# Nanobody contacts with a DUF5659 domain-containing protein

The starting design is a 125-residue nanobody (VHH) that sits across a helix, several strands and a loop of its target, a DUF5659 domain-containing protein from the Parcubacteria group. All structures here are modeled, and the changes in binding estimated from them have not been tested by experiment.

Target: MAVPTKIKLKDFFKAVQLIAVEKGITANPYKGSRGSAVCFRFFKKNEETPFYLFCYDEDLHSRVIYSDDLKKACKGLGINKKEFEGFVKKMR

Starting design: DVQLVESGGGSVQAGGSLRLSCAASGKSLIDYVVGWFRQAPGKEREGVAAGLFDYGATYYADSVKGRFTVSLDNAENTVYLQMNSLKPEDTALYYCAASPGIFGSPLDPNNYLYWGQGTQVTVSS

Predicted starting complex, target first:
Amino acid sequence: MAVPTKIKLKDFFKAVQLIAVEKGITANPYKGSRGSAVCFRFFKKNEETPFYLFCYDEDLHSRVIYSDDLKKACKGLGINKKEFEGFVKKMR
Amino acid sequence: DVQLVESGGGSVQAGGSLRLSCAASGKSLIDYVVGWFRQAPGKEREGVAAGLFDYGATYYADSVKGRFTVSLDNAENTVYLQMNSLKPEDTALYYCAASPGIFGSPLDPNNYLYWGQGTQVTVSS
């Protein structure tokens, strides 16, 4: 698999932000019901119903996203692995 | 959680300058997108400036470009808004806000999770 087994959450957010601008995807943050959970509701262009939910623990040090969660996030956001890999390489 | 405290507001005559500060505790602001917003009486809150400082990106509303500058002092965990050539139209309650990620306009207040209490800026003719 050419996709990394893990990346830092901030790099994931930046890559998704770049792709989201291109595809017209937006997201609203909110505090999750559990402790330090932070969540994002993702919306497609001109839609008011979210199509994907991503949550993480804001207090975890060196926050990373692993291959399984990365694959799920890409599928949920409608991003193919090639697009994602391209954006990650641009950030380095 | 991130706690944000604004300061530096006050009254100034048109053409003057002010520097607003947004000090944070809890998390390092370099890991967040930080924005400045303002709300005048009877108006909706609007984005003024924002920074994604880890990546060297800044954003400004057209009405403040060339007059306002957003910056981060990472050592003091403080974001500044330098406001020059102030106009009466800049009179508002100014807020800083932070989000771990922005997926849309960095000047849209709905994209921000953490908010300060606000600091008043009044610009007289």

Numbering is sequential along each chain and follows no antibody scheme. Target residues are always marked as such, and all others belong to the binder.

In CDR3, F103 lies in a largely hydrophobic pocket formed by target F13, V16, Q17, T26, A27, F40 and F42, and its backbone hydrogen-bonds to that of target A27. P100 rests against target F40 and Y56, while L113 covers target P29, Y30, K31 and V38. Y32 and Y114 hydrogen-bond to target E58. In CDR2, L52 and Y55 lie against target K14. Salt bridges join D1 to target K31, K27 to target D59, and D54 to target K10.

Each step adds mutations to the reference, the best design so far, and is compared with it.

## The CDR3 core and its flanks

Step 1, G104Y+L113V+Y114S, gives much lower predicted affinity. The variant has no reliable modeled pose, so any explanation rests on the old contacts. Valine has less reach than L113 across the patch around target P29 and V38, and serine probably cannot replace Y114 against target K31 and E58. Tyrosine also adds bulk at G104, which has no steady contact. The starting design remains the reference.

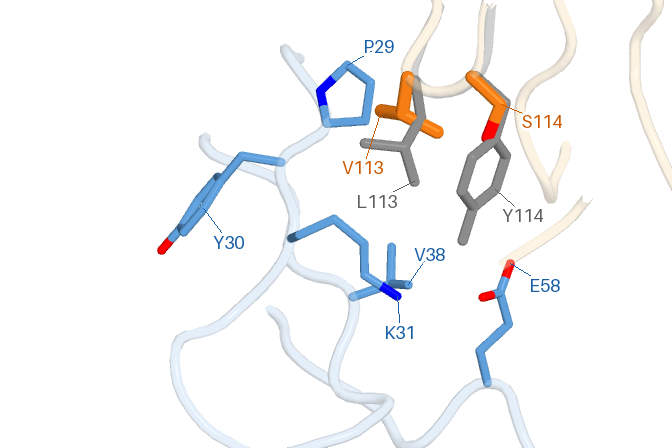
L113V and Y114S are laid onto the reference pose near target P29, K31, V38 and E58, with old side chains gray, new ones orange and target residues blue. Here and below, any dashes link polar atoms that lie close in one sampled model; some don't hold up in repeat predictions, and the text doesn't count them.

With L52W+G101V+F103N in step 2, predicted affinity is again far lower, and the binder's placement is uncertain. Asparagine offers a polar amide to the pocket that holds the F103 ring, a likely mismatch. The other mutations enlarge L52, beside target K14, and G101, which grazes target F13 and F40, so crowding may contribute. None is kept.

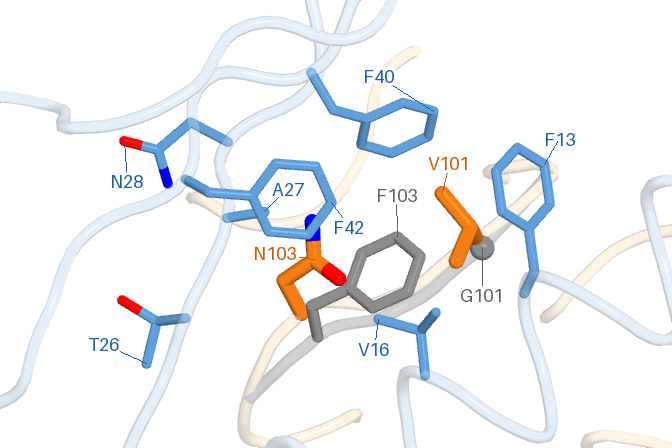
F103N and G101V are overlaid on the reference pose among target F13, V16, F40 and F42.

Step 3 tries Y32W+L52A+G101S+F103L, and predicted affinity is much lower, with no dependable pose. Leucine keeps position 103 hydrophobic but lacks the ring's broad face. Y32W removes the hydroxyl suited to target E58, and L52A shortens a side chain lying on target K14. Their effects cannot be separated, and the set is dropped.

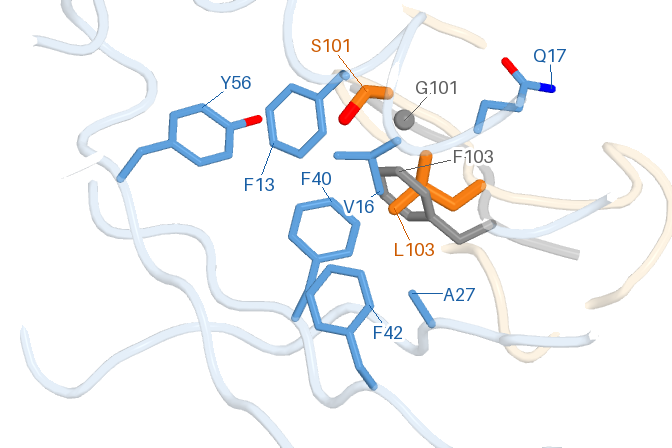
F103L and G101S appear with target F13, V16, F40 and F42.

For K27R+F103S+Y112R+Y114F, step 4, predicted affinity falls far below the reference, which stays. No trustworthy pose emerges. Serine would leave most of the F103 pocket empty, and phenylalanine at 114 has no hydroxyl to offer target E58. K27R at least preserves the positive charge facing target D59.

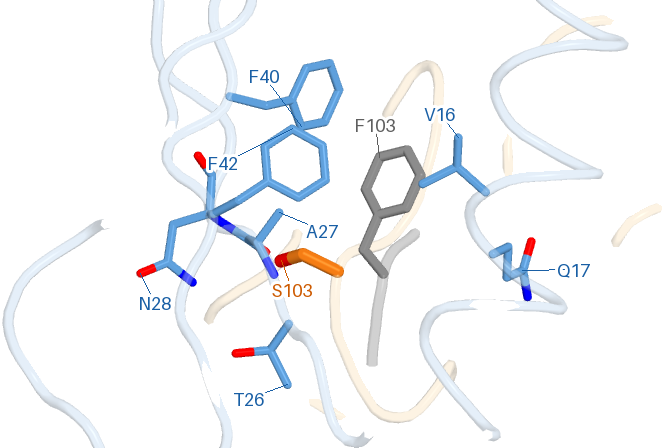
F103S is placed on the reference pose beside target V16, A27, F40 and F42.

Step 5, K27N+G101I+F103T+N110D, also has much lower predicted affinity and is set aside. The new contacts cannot be assigned with confidence. Threonine is small and polar for the F103 pocket, and K27N removes the charge needed for the salt bridge to target D59, either of which could matter.

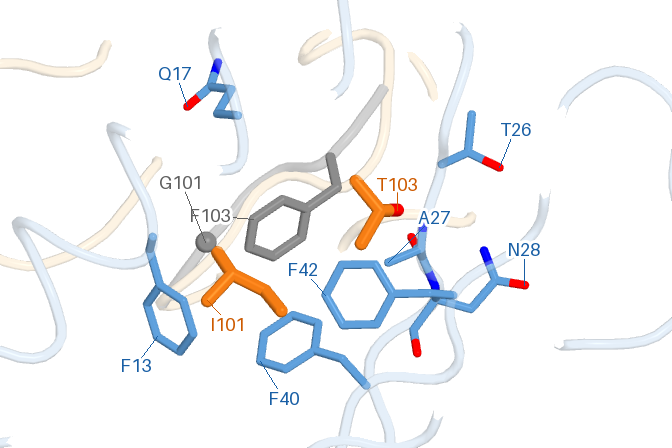
F103T and G101I are superimposed on the reference pose near target F13, Q17, F40 and F42.

## CDR3 along the target strands

Step 6 introduces P100M+I102V+N110R, and predicted affinity is higher. Where proline meets target F40 and Y56, methionine meets target F13 and Y56, its flexible chain plausibly fitting well against the rings. N110 only brushes target N28 and P29, whereas R110 makes a backbone hydrogen bond to target N28. Position 102 stays in marginal contact with target Q17. Elsewhere, Y32 gains packing against target E58 as K27 loses it, and D1 is no longer close to that like charge. The mutations share the credit and enter the reference together.

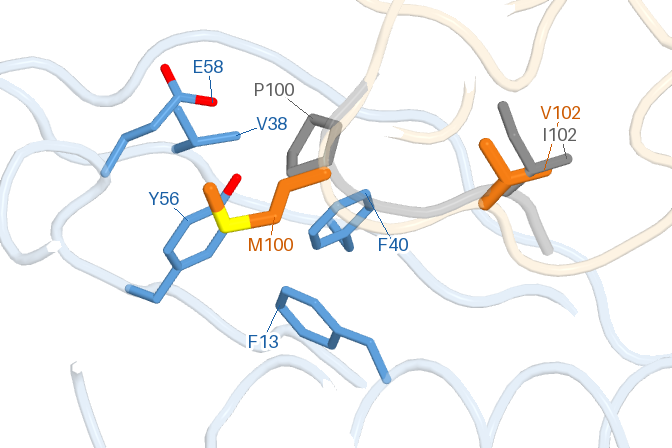
P100M and I102V are shown with target F13, F40, Y56 and E58.

With S105N+N111S+Y112F in step 7, predicted affinity is higher again, and this variant becomes the reference. The contacts do not explain the gain. Position 105 has no steady partner before or after, 112 still skims target P29, and 111 stays lightly against target A27 and P29 while leaving target N28.

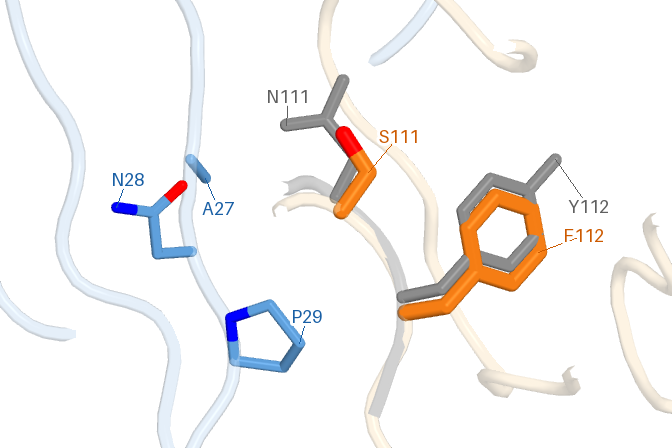
N111S and Y112F sit beside target A27, N28 and P29.

## CDR1 and CDR2 at the rim

Step 8, V33A+A57I+D108E, leaves predicted affinity about the same, and the reference is unchanged. Positions 33 and 108 make no lasting target contact, and isoleucine at 57 grazes target K14 much as alanine does.

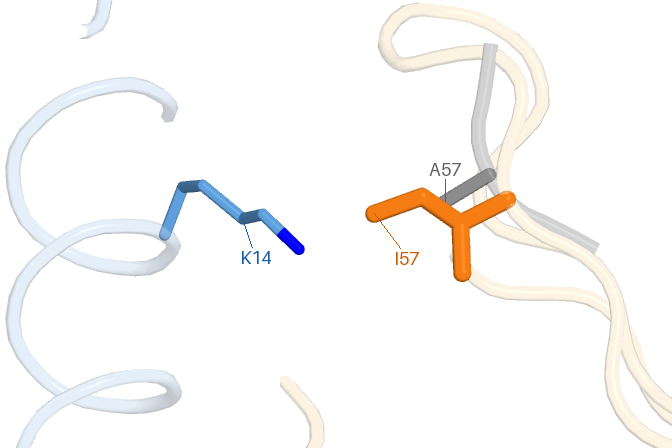
A57I is drawn next to target K14.

Step 9 uses I30S+V33A+A57I+D108E, and predicted affinity is higher. Only I30S distinguishes it from step 8, which points to serine at 30 as the source of the gain in this combination. None of the mutated residues touches the target steadily, so the effect may be indirect, perhaps through the shape of CDR1. Y55 trades hydrogen bonds to the backbone of target K10 and D11 for bonding to that of target K14. R110 settles against target N28, and L52 leaves target K14. All four mutations are carried forward.

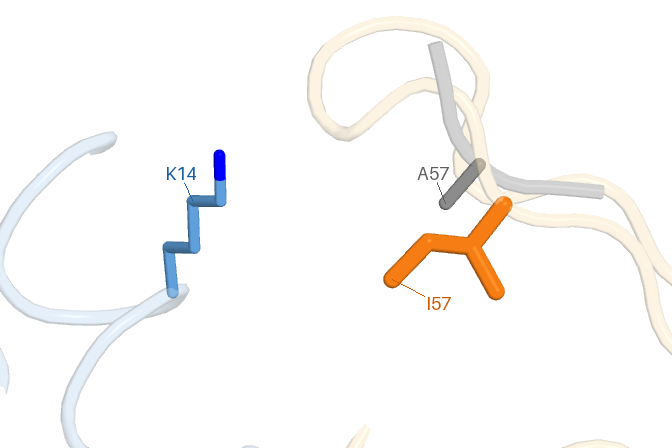
A57I is shown with target K14.

## The pocket and the surface around target E58

In step 10, Y32F+F103V+L113I, predicted affinity is lower, so the reference holds. F32 still lies against target E58 but loses the hydrogen bond. V103 keeps the backbone pairing with target A27 and picks up target I25 and T26, yet gives up target F13, Q17 and F40. I113 retains the partners of leucine. The lost hydrogen bond and the partly filled pocket are the likeliest costs, although a smaller hydrophobic residue at 103 can evidently still support a modeled pose.

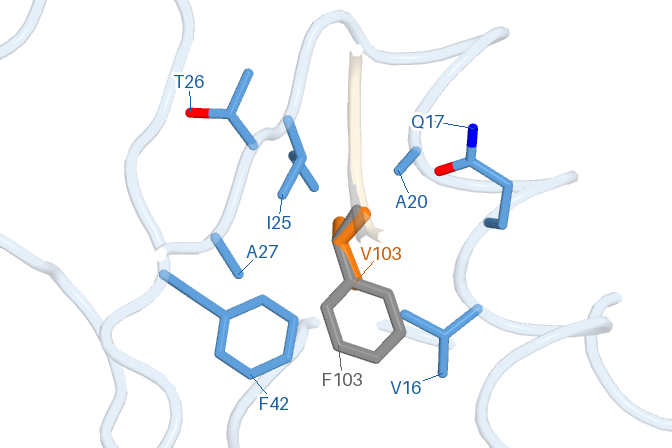
F103V lies among target V16, I25, T26, A27 and F42.

Step 11 restores starting residues with M100P+S111N+F112Y, and predicted affinity is much lower. M100 in the reference touches target F13, Y56 and H61, while proline returns to target F40 and Y56. Positions 111 and 112 remain peripheral. Packing of Y32 on target E58 and of R110 on target N28 disappears, as does the Y55 hydrogen bond to target K14, suggesting a wider shift in fit. The reversions are not kept.

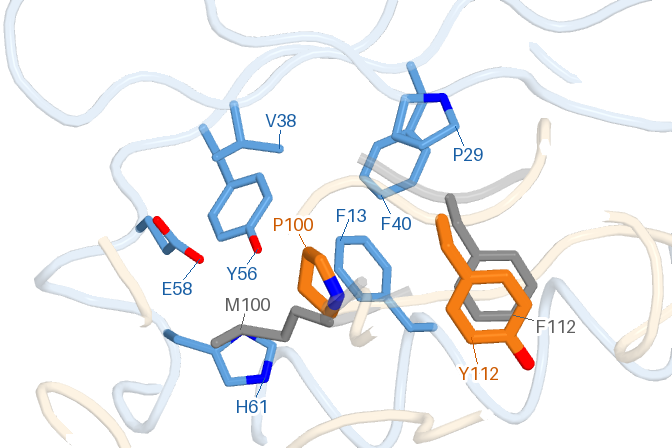
M100P and F112Y appear with target F13, P29, F40, Y56 and H61.

D31Y+S111N+Y114R, step 12, lowers predicted affinity greatly and leaves the pose unresolved. In the reference, D31 forms a salt bridge with target K10 and both hydrogen-bonds to and rests on target H61, and tyrosine removes its charge. Arginine at 114 could in principle pair with target E58, but may not reproduce the way Y114 fits against it. The variant is discarded.

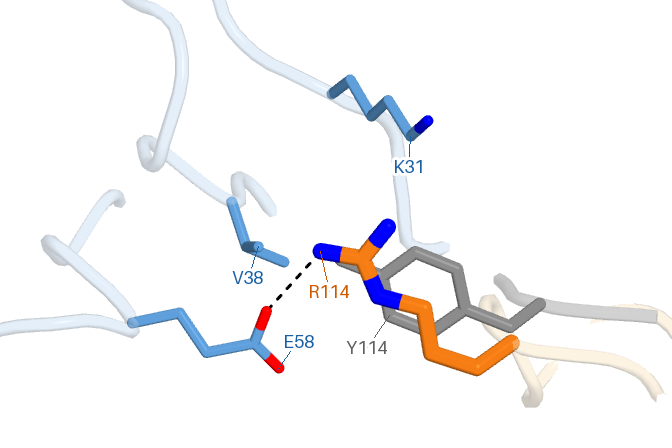
Y114R is shown near target K31, V38 and E58.

Step 13 makes Y32T+Y55R+F103W, for which predicted affinity is far lower and no convincing pose is found. Threonine is probably too short to reach target E58, arginine brings positive charge beside target K14, and tryptophan may overfill the pocket. Any of these could be responsible, and the reference stands.

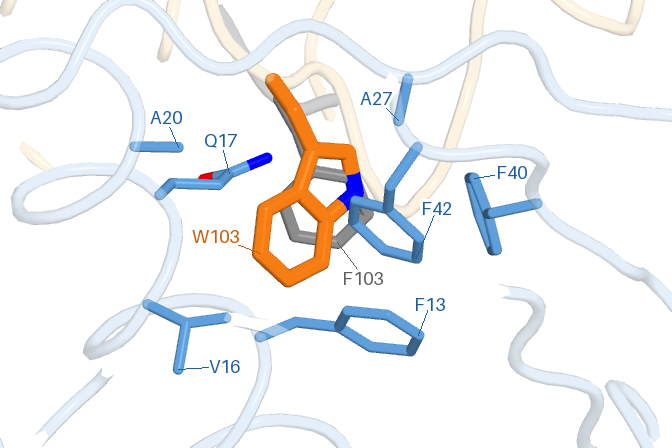
F103W is surrounded by target F13, V16, A20, F40 and F42.

## The helix face and neighboring aromatics

With Y55W+G101I+S111M in step 14, predicted affinity is much lower, and nothing is retained. The larger side chains do find partners: W55 lies on target K14 and L18, though without the tyrosine's hydrogen bond, and I101 presses on target F13, Q17 and F40. M111 stays peripheral. However, M100 and F103 both lose target F13, and G104 loses its backbone hydrogen bond to target Q17. Bulk at 101 may displace its neighbors from better contacts.

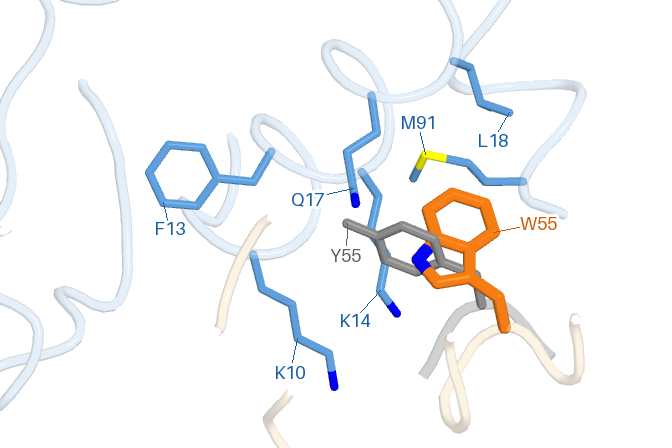
Y55W is drawn with target K10, K14, Q17 and L18.

Step 15, M100P+N105D+F112Y, has lower predicted affinity and is not adopted. Proline again exchanges target F13 and H61 for target F40, while 105 stays out of contact and 112 still skims target P29. D31 loses its salt bridge to target K10, and R110 its packing on target N28. With step 11, this suggests a preference for methionine over proline at 100, though F112Y accompanies the reversion both times.

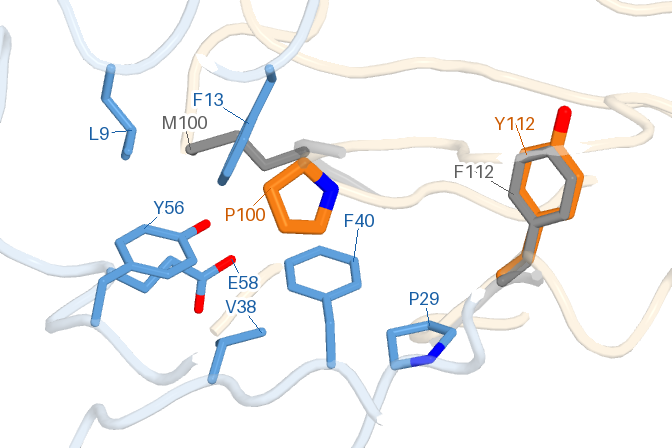
M100P and F112Y are seen beside target F13, P29, F40 and Y56.

For step 16, Y55F+F103L+G104S, predicted affinity is far lower, with the binding geometry in doubt. F55 lacks the hydroxyl for bonding to the backbone of target K14, and leucine changes the shape that fills the pocket. Serine may also disturb the turn that lets G104 bond to target Q17, since glycine adopts backbone angles that other residues resist. The reference is kept.

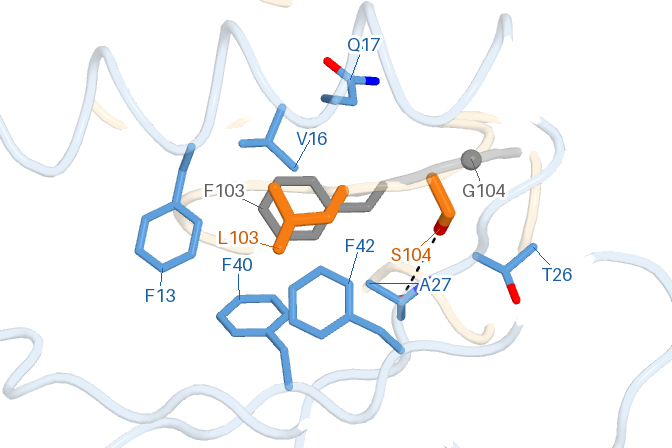
F103L and G104S appear among target F13, Q17, A27 and F42.

Step 17 applies D31E+S99T+G101F, and predicted affinity is much lower. Despite keeping the charge, E31 loses steady contact with target K10 and H61. T99 brushes target P29 as serine does. F101 spreads over target K10, F13, Q17, F40 and Y56, but M100 loses target F13 and G104 loses its bond to target Q17. These losses echo step 14 and support the inference that a large residue at 101 disrupts the loop's fit. The set is dropped.

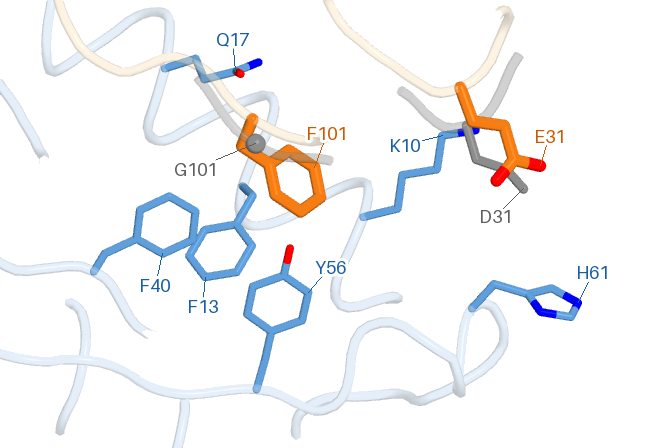
G101F and D31E are shown with target K10, F13, Q17, F40 and H61.

D31E+M100I+Y114W in step 18 also gives much lower predicted affinity, leaving the reference in place. E31 pairs with target R63 instead of target K10 and H61. I100 keeps target F13 and Y56 but swaps target H61 for target F40. W114 lies on target K31 and V38, giving up the tyrosine's hydrogen bond and packing with target E58. G104 and R110 also lose contacts, and the new interactions apparently do not compensate.

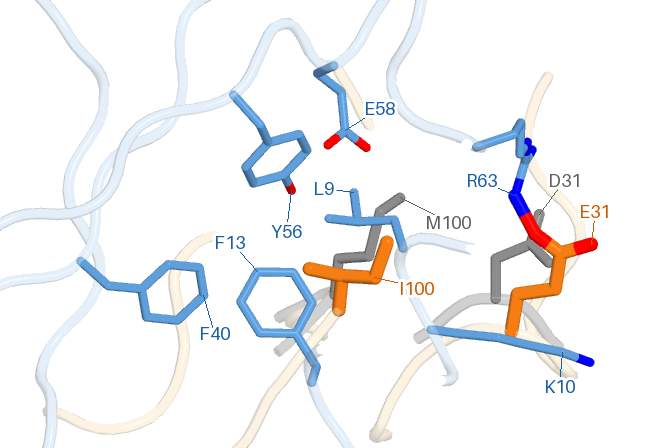
M100I and D31E are drawn near target K10, F13, F40, Y56 and R63.

## The whole interface

The best design comes from step 9 and carries I30S+V33A+A57I+P100M+I102V+S105N+D108E+N110R+N111S+Y112F. Its predicted affinity is much higher than that of the starting design, and its interface is modeled with confidence.

Final design: DVQLVESGGGSVQAGGSLRLSCAASGKSLSDYAVGWFRQAPGKEREGVAAGLFDYGITYYADSVKGRFTVSLDNAENTVYLQMNSLKPEDTALYYCAASMGVFGNPLEPRSFLYWGQGTQVTVSS

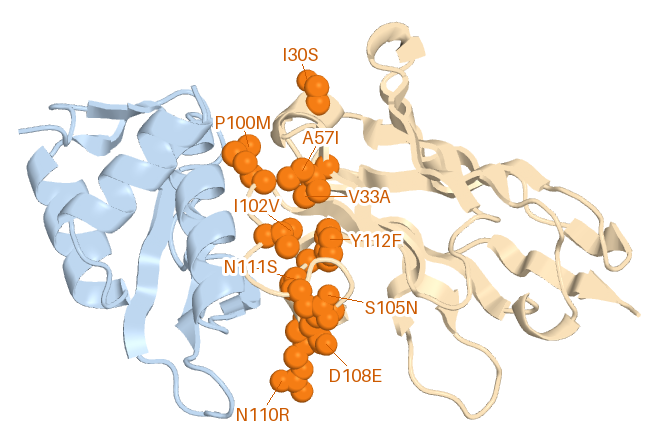
The final complex shows the target in pale blue and the binder in pale orange, with side chains that differ from the start as orange spheres.

## What the predictions favor

The predictions favor a hydrophobic CDR3 center: phenylalanine at 103 in the pocket, with its backbone paired to target A27, and methionine at 100 against target F13, Y56 and H61. A leucine-sized side chain at 113 covers the patch around target P29 and V38. Glycine is favored at 101 and 104, probably because it leaves room for the loop to seat.

Around this center, they favor polar groups with the appropriate reach. Tyrosines at 32 and 114 bond to target E58, tyrosine at 55 bonds to the backbone of target K14, and aspartate at 31 engages target K10 and H61. R110 lies against target N28, while D1, K27 and D54 complement target K31, D59 and K10, respectively. Positions with little direct contact, such as 30, can also raise predicted affinity.

Designs fare worse in the predictions when they replace F103, enlarge either glycine, return 100 to proline, remove the hydroxyls at 32, 55 or 114, or lengthen D31 to glutamate. Because these mutations come in groups, each preference is an inference from the pattern. Added bulk is best avoided where its new contacts come at the expense of those made by M100, F103 and G104.